The target was a bacterial helicase, possibly a single domain of it.

Target sequence: MPKLNTFDVVIRTGARGPGAAPKWSINGFVVDFEQSKGGTGPGETFEGTANPGSFPHTLLIRGPESGAWDIEEARITYFTQGDQPYAVRLGAVTLDADADLNIWYERPQKVFDV

Starting nanobody, numbered sequentially along the chain: EVQLQASGGGLVQAGGSLRLSCAASGRTDDIYAAAWFRQAPGKEREFVTAIWKLSGVTSYTDSVKGRFTISRDNAKNTVYLEMNSLKPEDTAVYYCATQDVDKYDSFNRAGGYDYWGQGTQVTVSS

Co-folded model of the target and the binder:
């Protein structure tokens, strides 16, 4: 299990979004993004950077406390210790107060040159 | 639209150093990552290094690790490549390129980059 030094997210919001920057969590600990740009309103693109510096068992983008967040696409770029950066693309999903986005399920397969 | 101006190339002896600059202008707020590629005569353009604008994280191709350093000055919208311990094999035209935040593509392939500078020649003599 690799140590995750940093990850970036680029998330495009569809028809419904909370507007505020989302939170993320690692192993149950909820954290704000250290740096971010954009927003999560309808049609907006959110870019965020997080520096967990830890070994994830769970890694989540948290759903909003109220309302819906329609994610059309999300790109997660992982900067792990000892490996080349790799990215995954996640398709459409809607988050809310009861639904988070898991971004460390079974450790994403490395994707070089994509 | 982003315009990129690469500079700083030249002729240098093996073991020497050069510093390349890539100044960006235009809609620079949309830049997600910047990279240097190089192209030697008769070869395809190859990835050298990248830096992610927001995080500052860097990545290098194996052949330049420990010798090359990419850095950024966000206030000047400029990316730098410090090249040390240069070898004749480093001789190439060096191109800077940027990827927009909405681009979902590879960081180490030329097709993943939206805007390109004109290139600057680096020649390393033995």
């Amino acid at each position: 299990m690799p140590k995750l030094n940093t990850f970036d997210v680029v998330i495009r919001t569809g028809a419904r979004g909370p507007g505020a920057a989302p939170k993320w969590s690692i192993n149950g600990f909820v954290v704000d993004f250290e740096q971010s740009k954009g927003g999560t309103g309808p049609g907006e693109t959110f870019e965020g950077t997080a520096n967990p510096g830890s070994f994830p068992h769970t890694l989540l983008i948290r759903g909003p406390e109220s309302g819906a967040w329609d994610i059309e696409e999300a790109r997660i770029t992982y900067f792990t210790q000892g490996d080349q950066p790799y990215a995954v693309r996640l398709g459409a999903v809607t988050l809310d107060a009861d639904a988070d986005l898991n971004i460390w399920y079974e450790r994403p397969q490395k994707v070089f040159d994509v | 639209e982003v315009q990129l101006q690469a500079s700083g190339g030249g002729l240098v002896q093996a073991g020497g150093s050069l510093r390349l600059s890539c100044a960006a202008s235009g809609r620079t707020d949309d830049i997600y990552a910047a990279a240097w590629f190089r192209q030697a005569p008769g070869k395809e353009r190859e990835f050298v290094t990248a830096i992610w604008k927001l995080s500052g994280v860097t990545s290098y191709t194996d052949s330049v690790k420990g010798r090359f350093t990419i850095s950024r000055d966000n206030a000047k919208n400029t990316v730098y490549l410090e090249m040390n311990s240069l070898k004749p094999e480093d001789t190439a035209v060096y191109y800077c390129a940027t990827q927009d935040v909405d681009k979902y593509d590879s960081f180490n392939r030329a097709g993943g980059y939206d805007y390109w500078g004109q290139g600057t020649q680096v020649t390393v003599s033995s």

All structures and effects on binding described here were predicted by computation, and none was measured in the laboratory.

The first mutant, D105G, was predicted to weaken binding, and the starting nanobody remained the parent. In CDR3, D105 had only grazed target R75 and V114, and the mutant could not be placed reliably. Glycine removes a charge and loosens the backbone, but such faint contacts did not explain the loss.

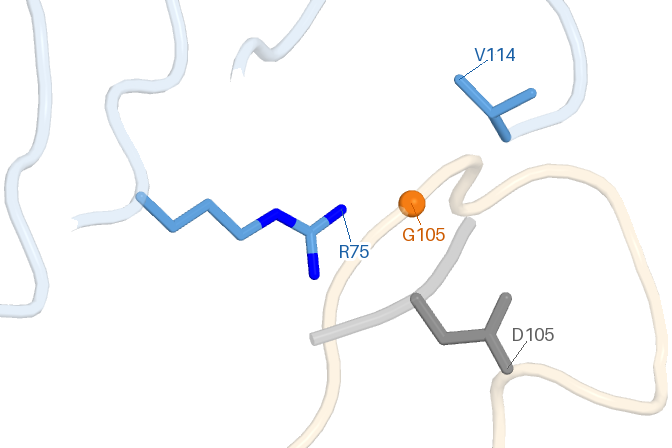
D105G laid onto the parent's pose near target R75 and V114, with the old side chain gray, the new one orange and target residues blue. The close-ups each come from a single predicted structure, whose polar contacts are dashed; the text counts only contacts that most of the models share.

Y32D+L54D was predicted to be strongly deleterious and was dropped. In CDR1, Y32 had rested against target V10 and E47 and hydrogen-bonded to T77, while L54 in CDR2 lay across target Q35, K37 and E47 to T49. The mutant had no dependable pose. Both mutations replaced a bulky side chain with a short acid near target E47, so lost packing and charge repulsion were plausible causes.

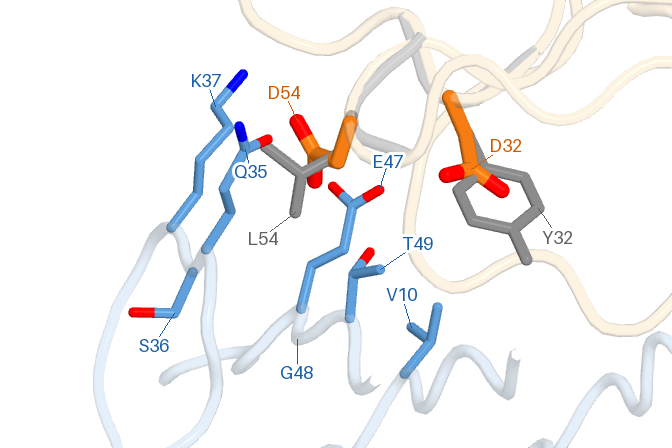
Y32D+L54D laid onto the parent's pose, with target V10, Q35, K37, E47 and T49.

With S106Y+F107Y in CDR3, predicted affinity increased, and this mutant became the parent. Y107 kept the phenylalanine's contact with target P85 and added a hydrogen bond to Q84, as its hydroxyl would allow. Y106 only brushed target D113 and V114, whereas the serine had sat against D113. Binder Y32 also gained packing and a hydrogen bond with target D8. Position 107 offered the more obvious explanation, although neither mutation was tested alone.

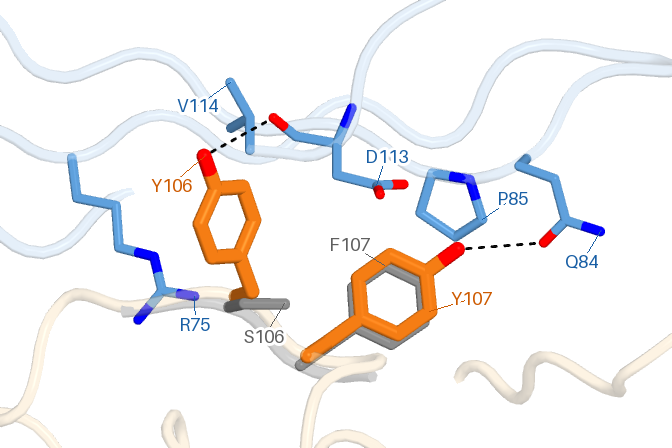
S106Y+F107Y with target Q84, P85, D113 and V114.

V101F+Y106R was predicted to destabilize the complex and was not kept. In CDR3, V101 had fitted against target V10 and E47, whereas the larger phenylalanine touched V10, R12 and E73 to R75. R106 found no lasting partner. The nanobody shifted: its Y32 left target D8 and hydrogen-bonded to E47, its L54 moved onto D8, and its D29 lost a backbone hydrogen bond to target K37. The ring may have gained its contacts at the expense of the CDR1 fit.

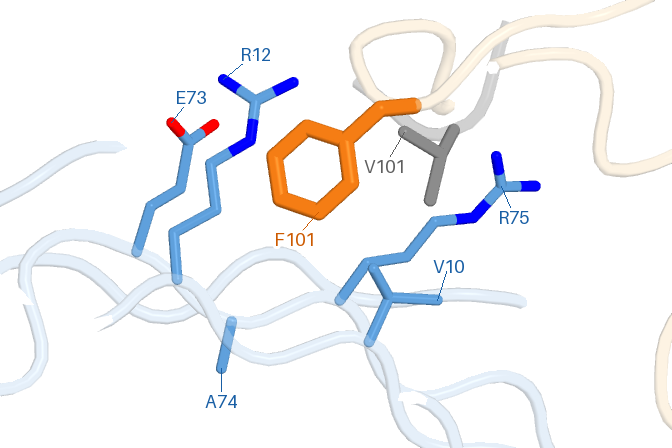
V101F with target V10, R12, E73, A74 and R75, the parent laid onto the new pose.

The modelled interaction became much weaker with W52H+Y104I, which was discarded. W52 in CDR2 had covered target F79 and P85, while Y104 in CDR3 lay at the fringe of target R75 and R89. No reliable complex emerged. The smaller, more polar histidine probably covered the hydrophobic patch poorly, though losing the ring at binder position 104 may also have mattered.

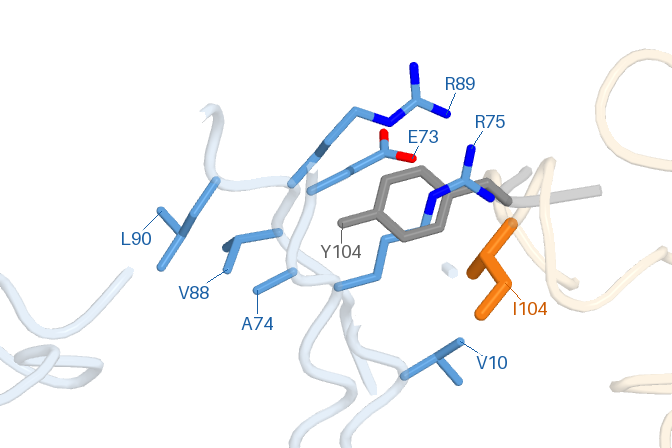
Y104I with target V10, E73, R75 and R89.

L54E alone was predicted to weaken binding greatly, leaving the parent unchanged. The leucine had spanned target Q35 to K37 and E47 to T49, and with glutamate the pose became uncertain. Despite the nearby target K37, this site seemed to favor a nonpolar side chain, perhaps because an acid would be partly buried beside target E47. The same reasoning fitted the earlier mutant containing L54D.

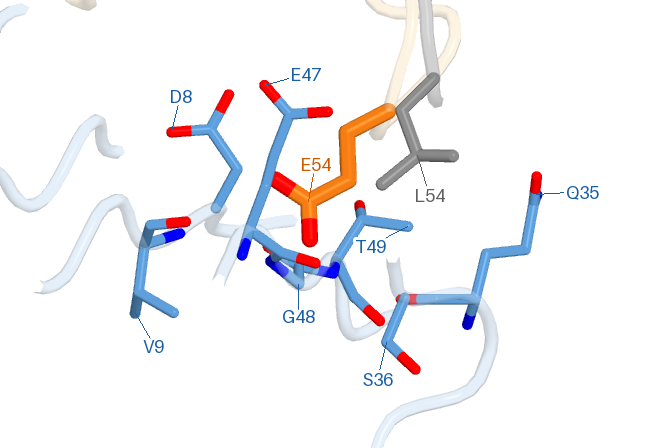
L54E laid onto the parent's pose, with target D8, Q35, S36, E47 and T49.

For V101A+Y106S, predicted affinity decreased, and the parent was retained. Alanine still touched target E47 but no longer reached V10, and the restored serine made no persistent contact. Lost hydrophobic packing was a likely cause. Together with V101F, this suggested that a medium-sized side chain suited binder position 101, although both mutants had also lost Y106.

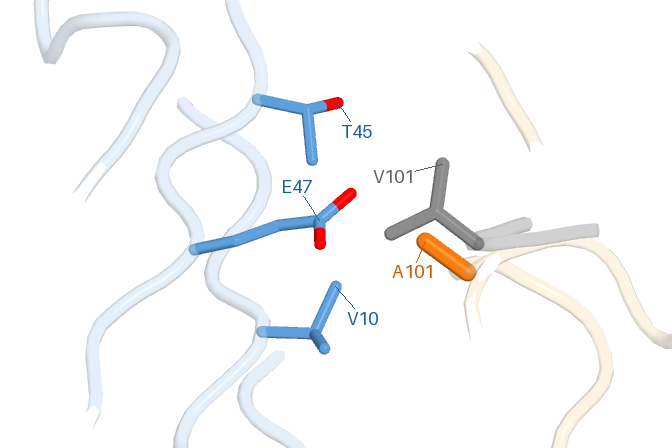
V101A with target V10, T45 and E47.

W52F+S55Q, both in CDR2, was predicted to destabilize the complex severely and was set aside. The tryptophan had lain on target F79 and P85 and the serine against T49, but the mutant could not be positioned with confidence. Phenylalanine, like histidine, may have been too small to replace tryptophan, or glutamine may have crowded target T49.

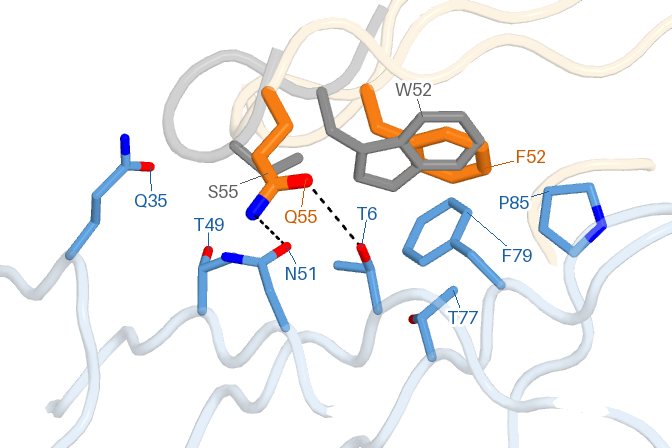
W52F+S55Q with target T6, Q35, T49, F79 and P85.

A large decrease in predicted affinity followed D29R+D102Y, which was also dropped. In CDR1, R29 preserved the backbone hydrogen bond to target K37 but brought a positive charge near that lysine. In CDR3, Y102 settled against target T45, which the aspartate had only skimmed. Meanwhile, binder Y32 lost its contacts with target D8, and binder Y107 its hydrogen bond to Q84. These losses, possibly with charge repulsion, appeared to outweigh the added packing.

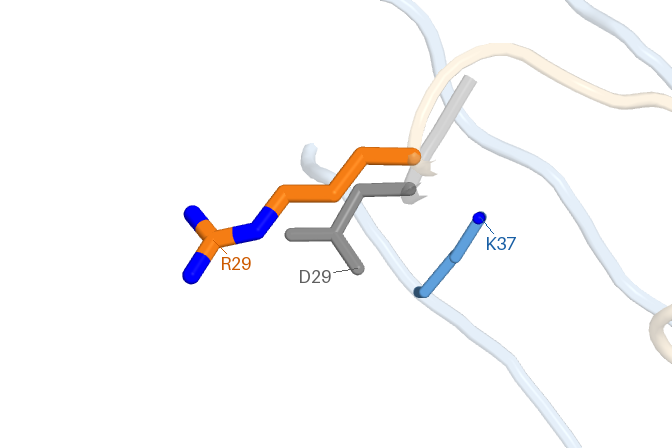
D29R with target K37.

V101A+Y107F was predicted to be highly deleterious and was not carried forward. It shortened the side chain facing target V10 and E47 and removed the hydroxyl available to target Q84, and no trustworthy pose remained. The loss exceeded that of V101A+Y106S, consistent with the Y107 hydroxyl mattering, although the two mutants also differed at position 106.

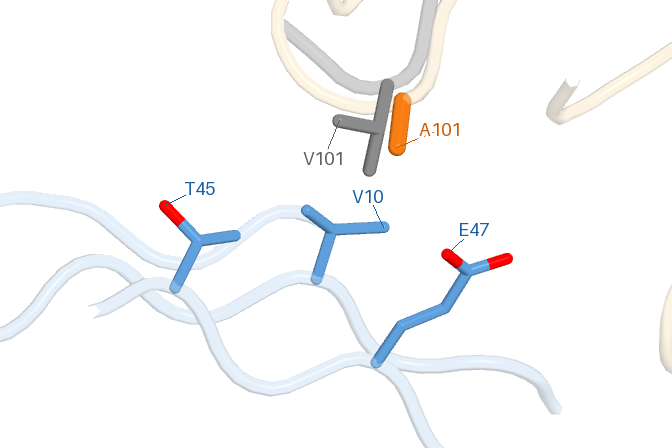
V101A with target V10, T45 and E47.

Y107K+R109P made the modelled interaction far weaker, so the parent stood. Y107 had engaged target Q84 and P85, and R109, also in CDR3, had formed a salt bridge with target D113. The mutant's placement was unresolved. Lysine offers no flat ring to lay against a proline, while the proline at binder position 109 could not form the salt bridge and may have distorted the loop.

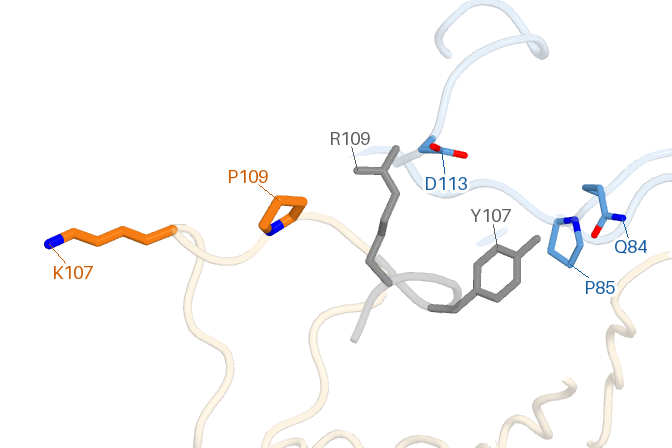
Y107K+R109P laid onto the parent's pose, with target Q84, P85 and D113.

Q99E+Y104F in CDR3 was predicted to weaken binding and was rejected. E99 formed a salt bridge with target R75, which the glutamine had scarcely reached, and F104 leaned on target R89, a marginal contact for the tyrosine. However, the nanobody shifted much as it had with V101F+Y106R, separating its Y32 from target D8 and its D29 from target K37. The local gains apparently did not pay for this displacement.

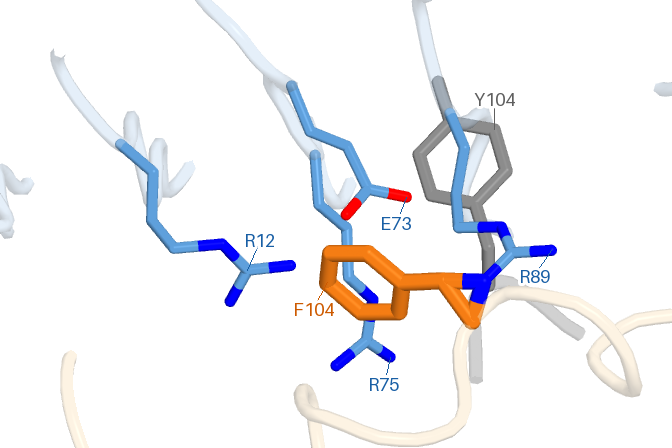
Y104F with target R12, E73, R75 and R89, the parent laid onto the new pose.

Y104F by itself was predicted to strengthen binding and gave the new parent. The tyrosine had been in only loose contact with target R75 and R89, but phenylalanine nestled against V10, E73 and R75, and binder V101 gained contact with target T45. Without a hydroxyl to accommodate, the ring could presumably settle onto the valine and the aliphatic parts of the charged side chains. This implicated Q99E in the preceding loss.

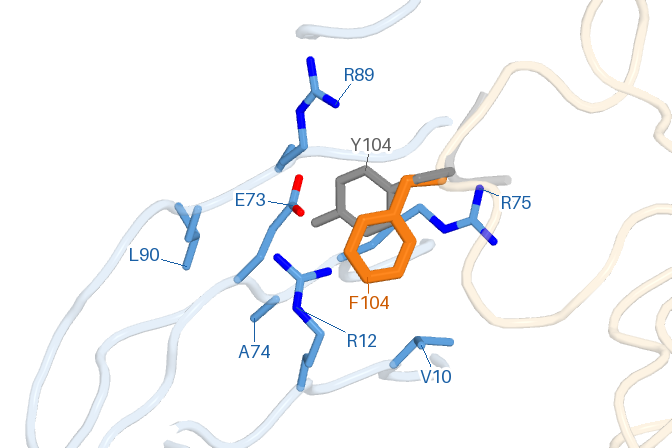
Y104F with target V10, R12, E73, A74 and R75.

D105G+G111D in CDR3 was predicted to stabilize the complex and became the parent in turn. G105 kept the aspartate's backbone hydrogen bond to target R75, and position 111 made no sustained target contact before or after. Binder Y106 gained packing against target A87, while binder Y32 lost its hydrogen bond to T77. These changes did not clearly explain the gain. Since D105G had been predicted to be deleterious in the starting nanobody, its effect may have depended on G111D or on the neighboring mutations acquired since.

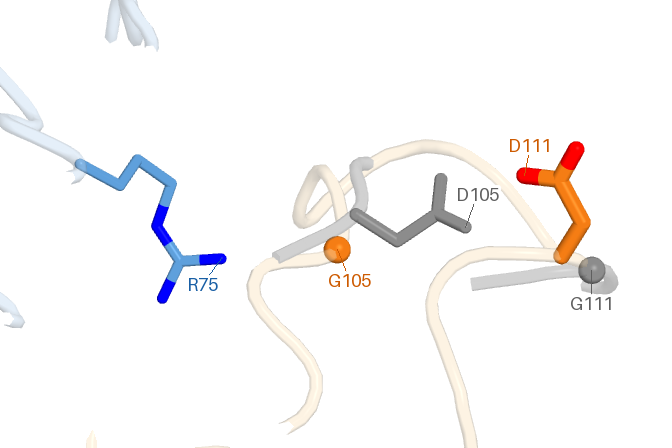
D105G+G111D with target R75.

With Q99E alone, predicted affinity fell sharply, and the mutation was not adopted. In this parent, Q99 hydrogen-bonded to target R75. Glutamate made a salt bridge instead, but the nanobody took up a different pose. The charge pair, attractive in isolation, seemed incompatible with the arrangement that suited the rest of the interface.

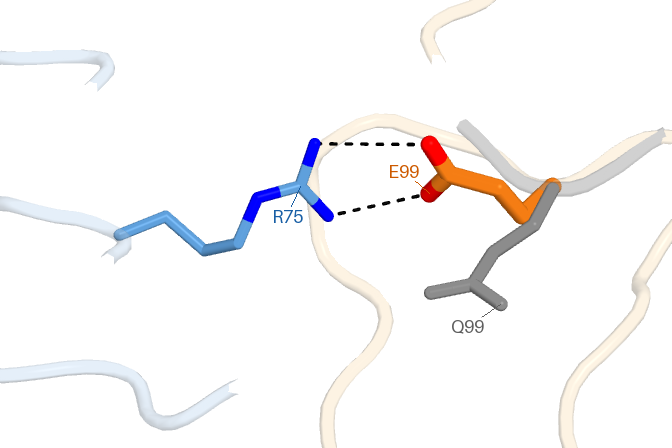
Q99E with target R75, the parent laid onto the new pose.

A33I+Q99E was likewise predicted to be strongly deleterious and was discarded. Neither alanine nor isoleucine at CDR1 position 33 held a target contact, and E99 again exchanged the hydrogen bond to target R75 for a salt bridge. As the pose slid, binder F104 met target R89 and binder L54 met D8, but CDR1 lost its bonds to target D8 and K37. The isoleucine evidently did not offset the glutamate.

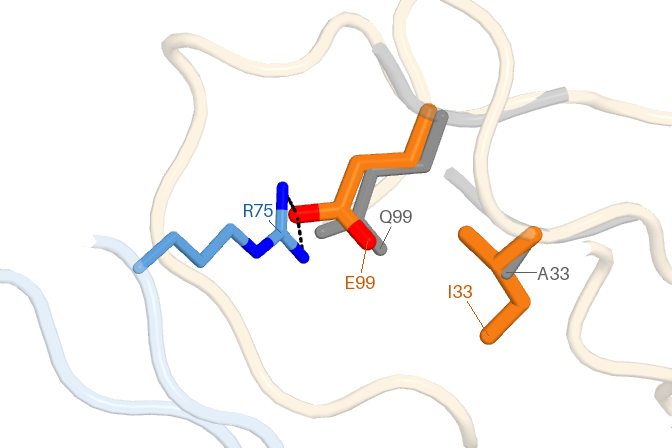
A33I+Q99E with target R75, the parent laid onto the new pose.

Q99E+D114N was predicted to weaken binding markedly, and the parent was kept. Binder position 114 in CDR3 had no stable target contact with either side chain, while E99 again paired with target R75. The nanobody shifted, bringing its L54 and S55 to target D8 and breaking the CDR1 bonds to D8 and K37. Every mutant containing E99 had thus formed the salt bridge, changed pose and lost predicted affinity.

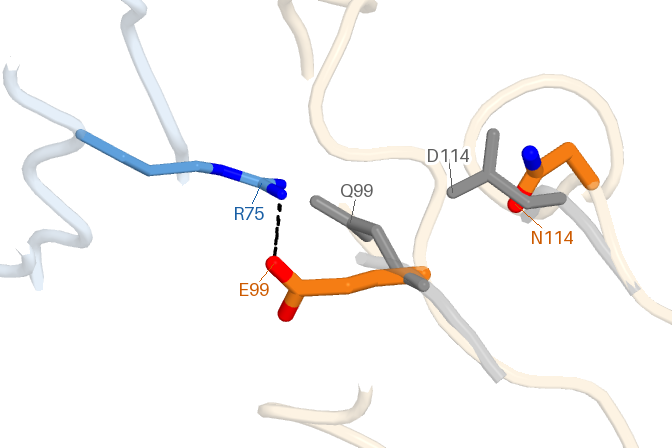
Q99E+D114N with target R75, the parent laid onto the new pose.

The best design overall carried Y104F+D105G+S106Y+F107Y+G111D, all in CDR3. It had a confidently modelled interface and was predicted to bind much more strongly than the starting nanobody.

Final sequence: EVQLQASGGGLVQAGGSLRLSCAASGRTDDIYAAAWFRQAPGKEREFVTAIWKLSGVTSYTDSVKGRFTISRDNAKNTVYLEMNSLKPEDTAVYYCATQDVDKFGYYNRADGYDYWGQGTQVTVSS

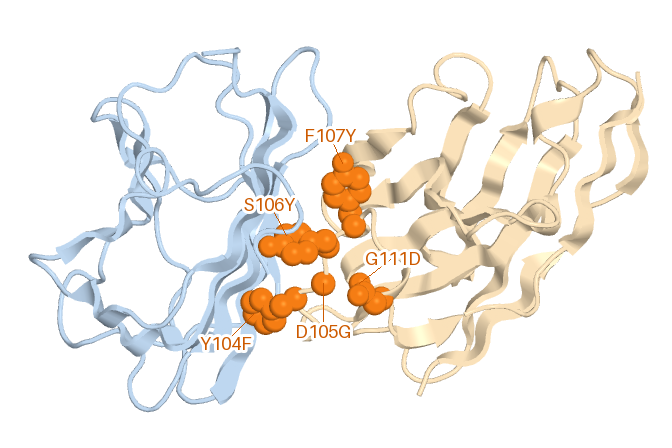
The whole final complex, with the target pale blue, the nanobody pale orange and side chains that differ from the start as orange spheres.

On the strands of this target, the predictions favored nonpolar and aromatic packing supported by hydrogen bonds. The clearest preferences, each tested by a single mutation, were binder F104 against target V10, R12 and E73 to R75, binder L54 against target Q35, S36 and E47, and a neutral Q99 bonded to target R75. Evidence from paired mutations supported a large aromatic W52 over target F79 and P85, a medium-sized V101 against target V10, T45 and E47, and Y107 on target P85, where it hydrogen-bonded to the backbone in the final model. Binder Y32 bonded to target D8 and R75, and the backbones of binder D29 and G105 to target K37 and R75, respectively. Binder S59, Y60 and D62 held target Q84 but were never varied.

The predictions disfavored acids at binder positions 54 and 99 and, less certainly, smaller side chains at 32, 52 and 101, a bulky ring at 101, arginine at 29 and proline at 109. Above all, they favored keeping CDR1 seated on target D8 and K37, since new contacts that came with its displacement, even a salt bridge, were accompanied by weaker predicted binding.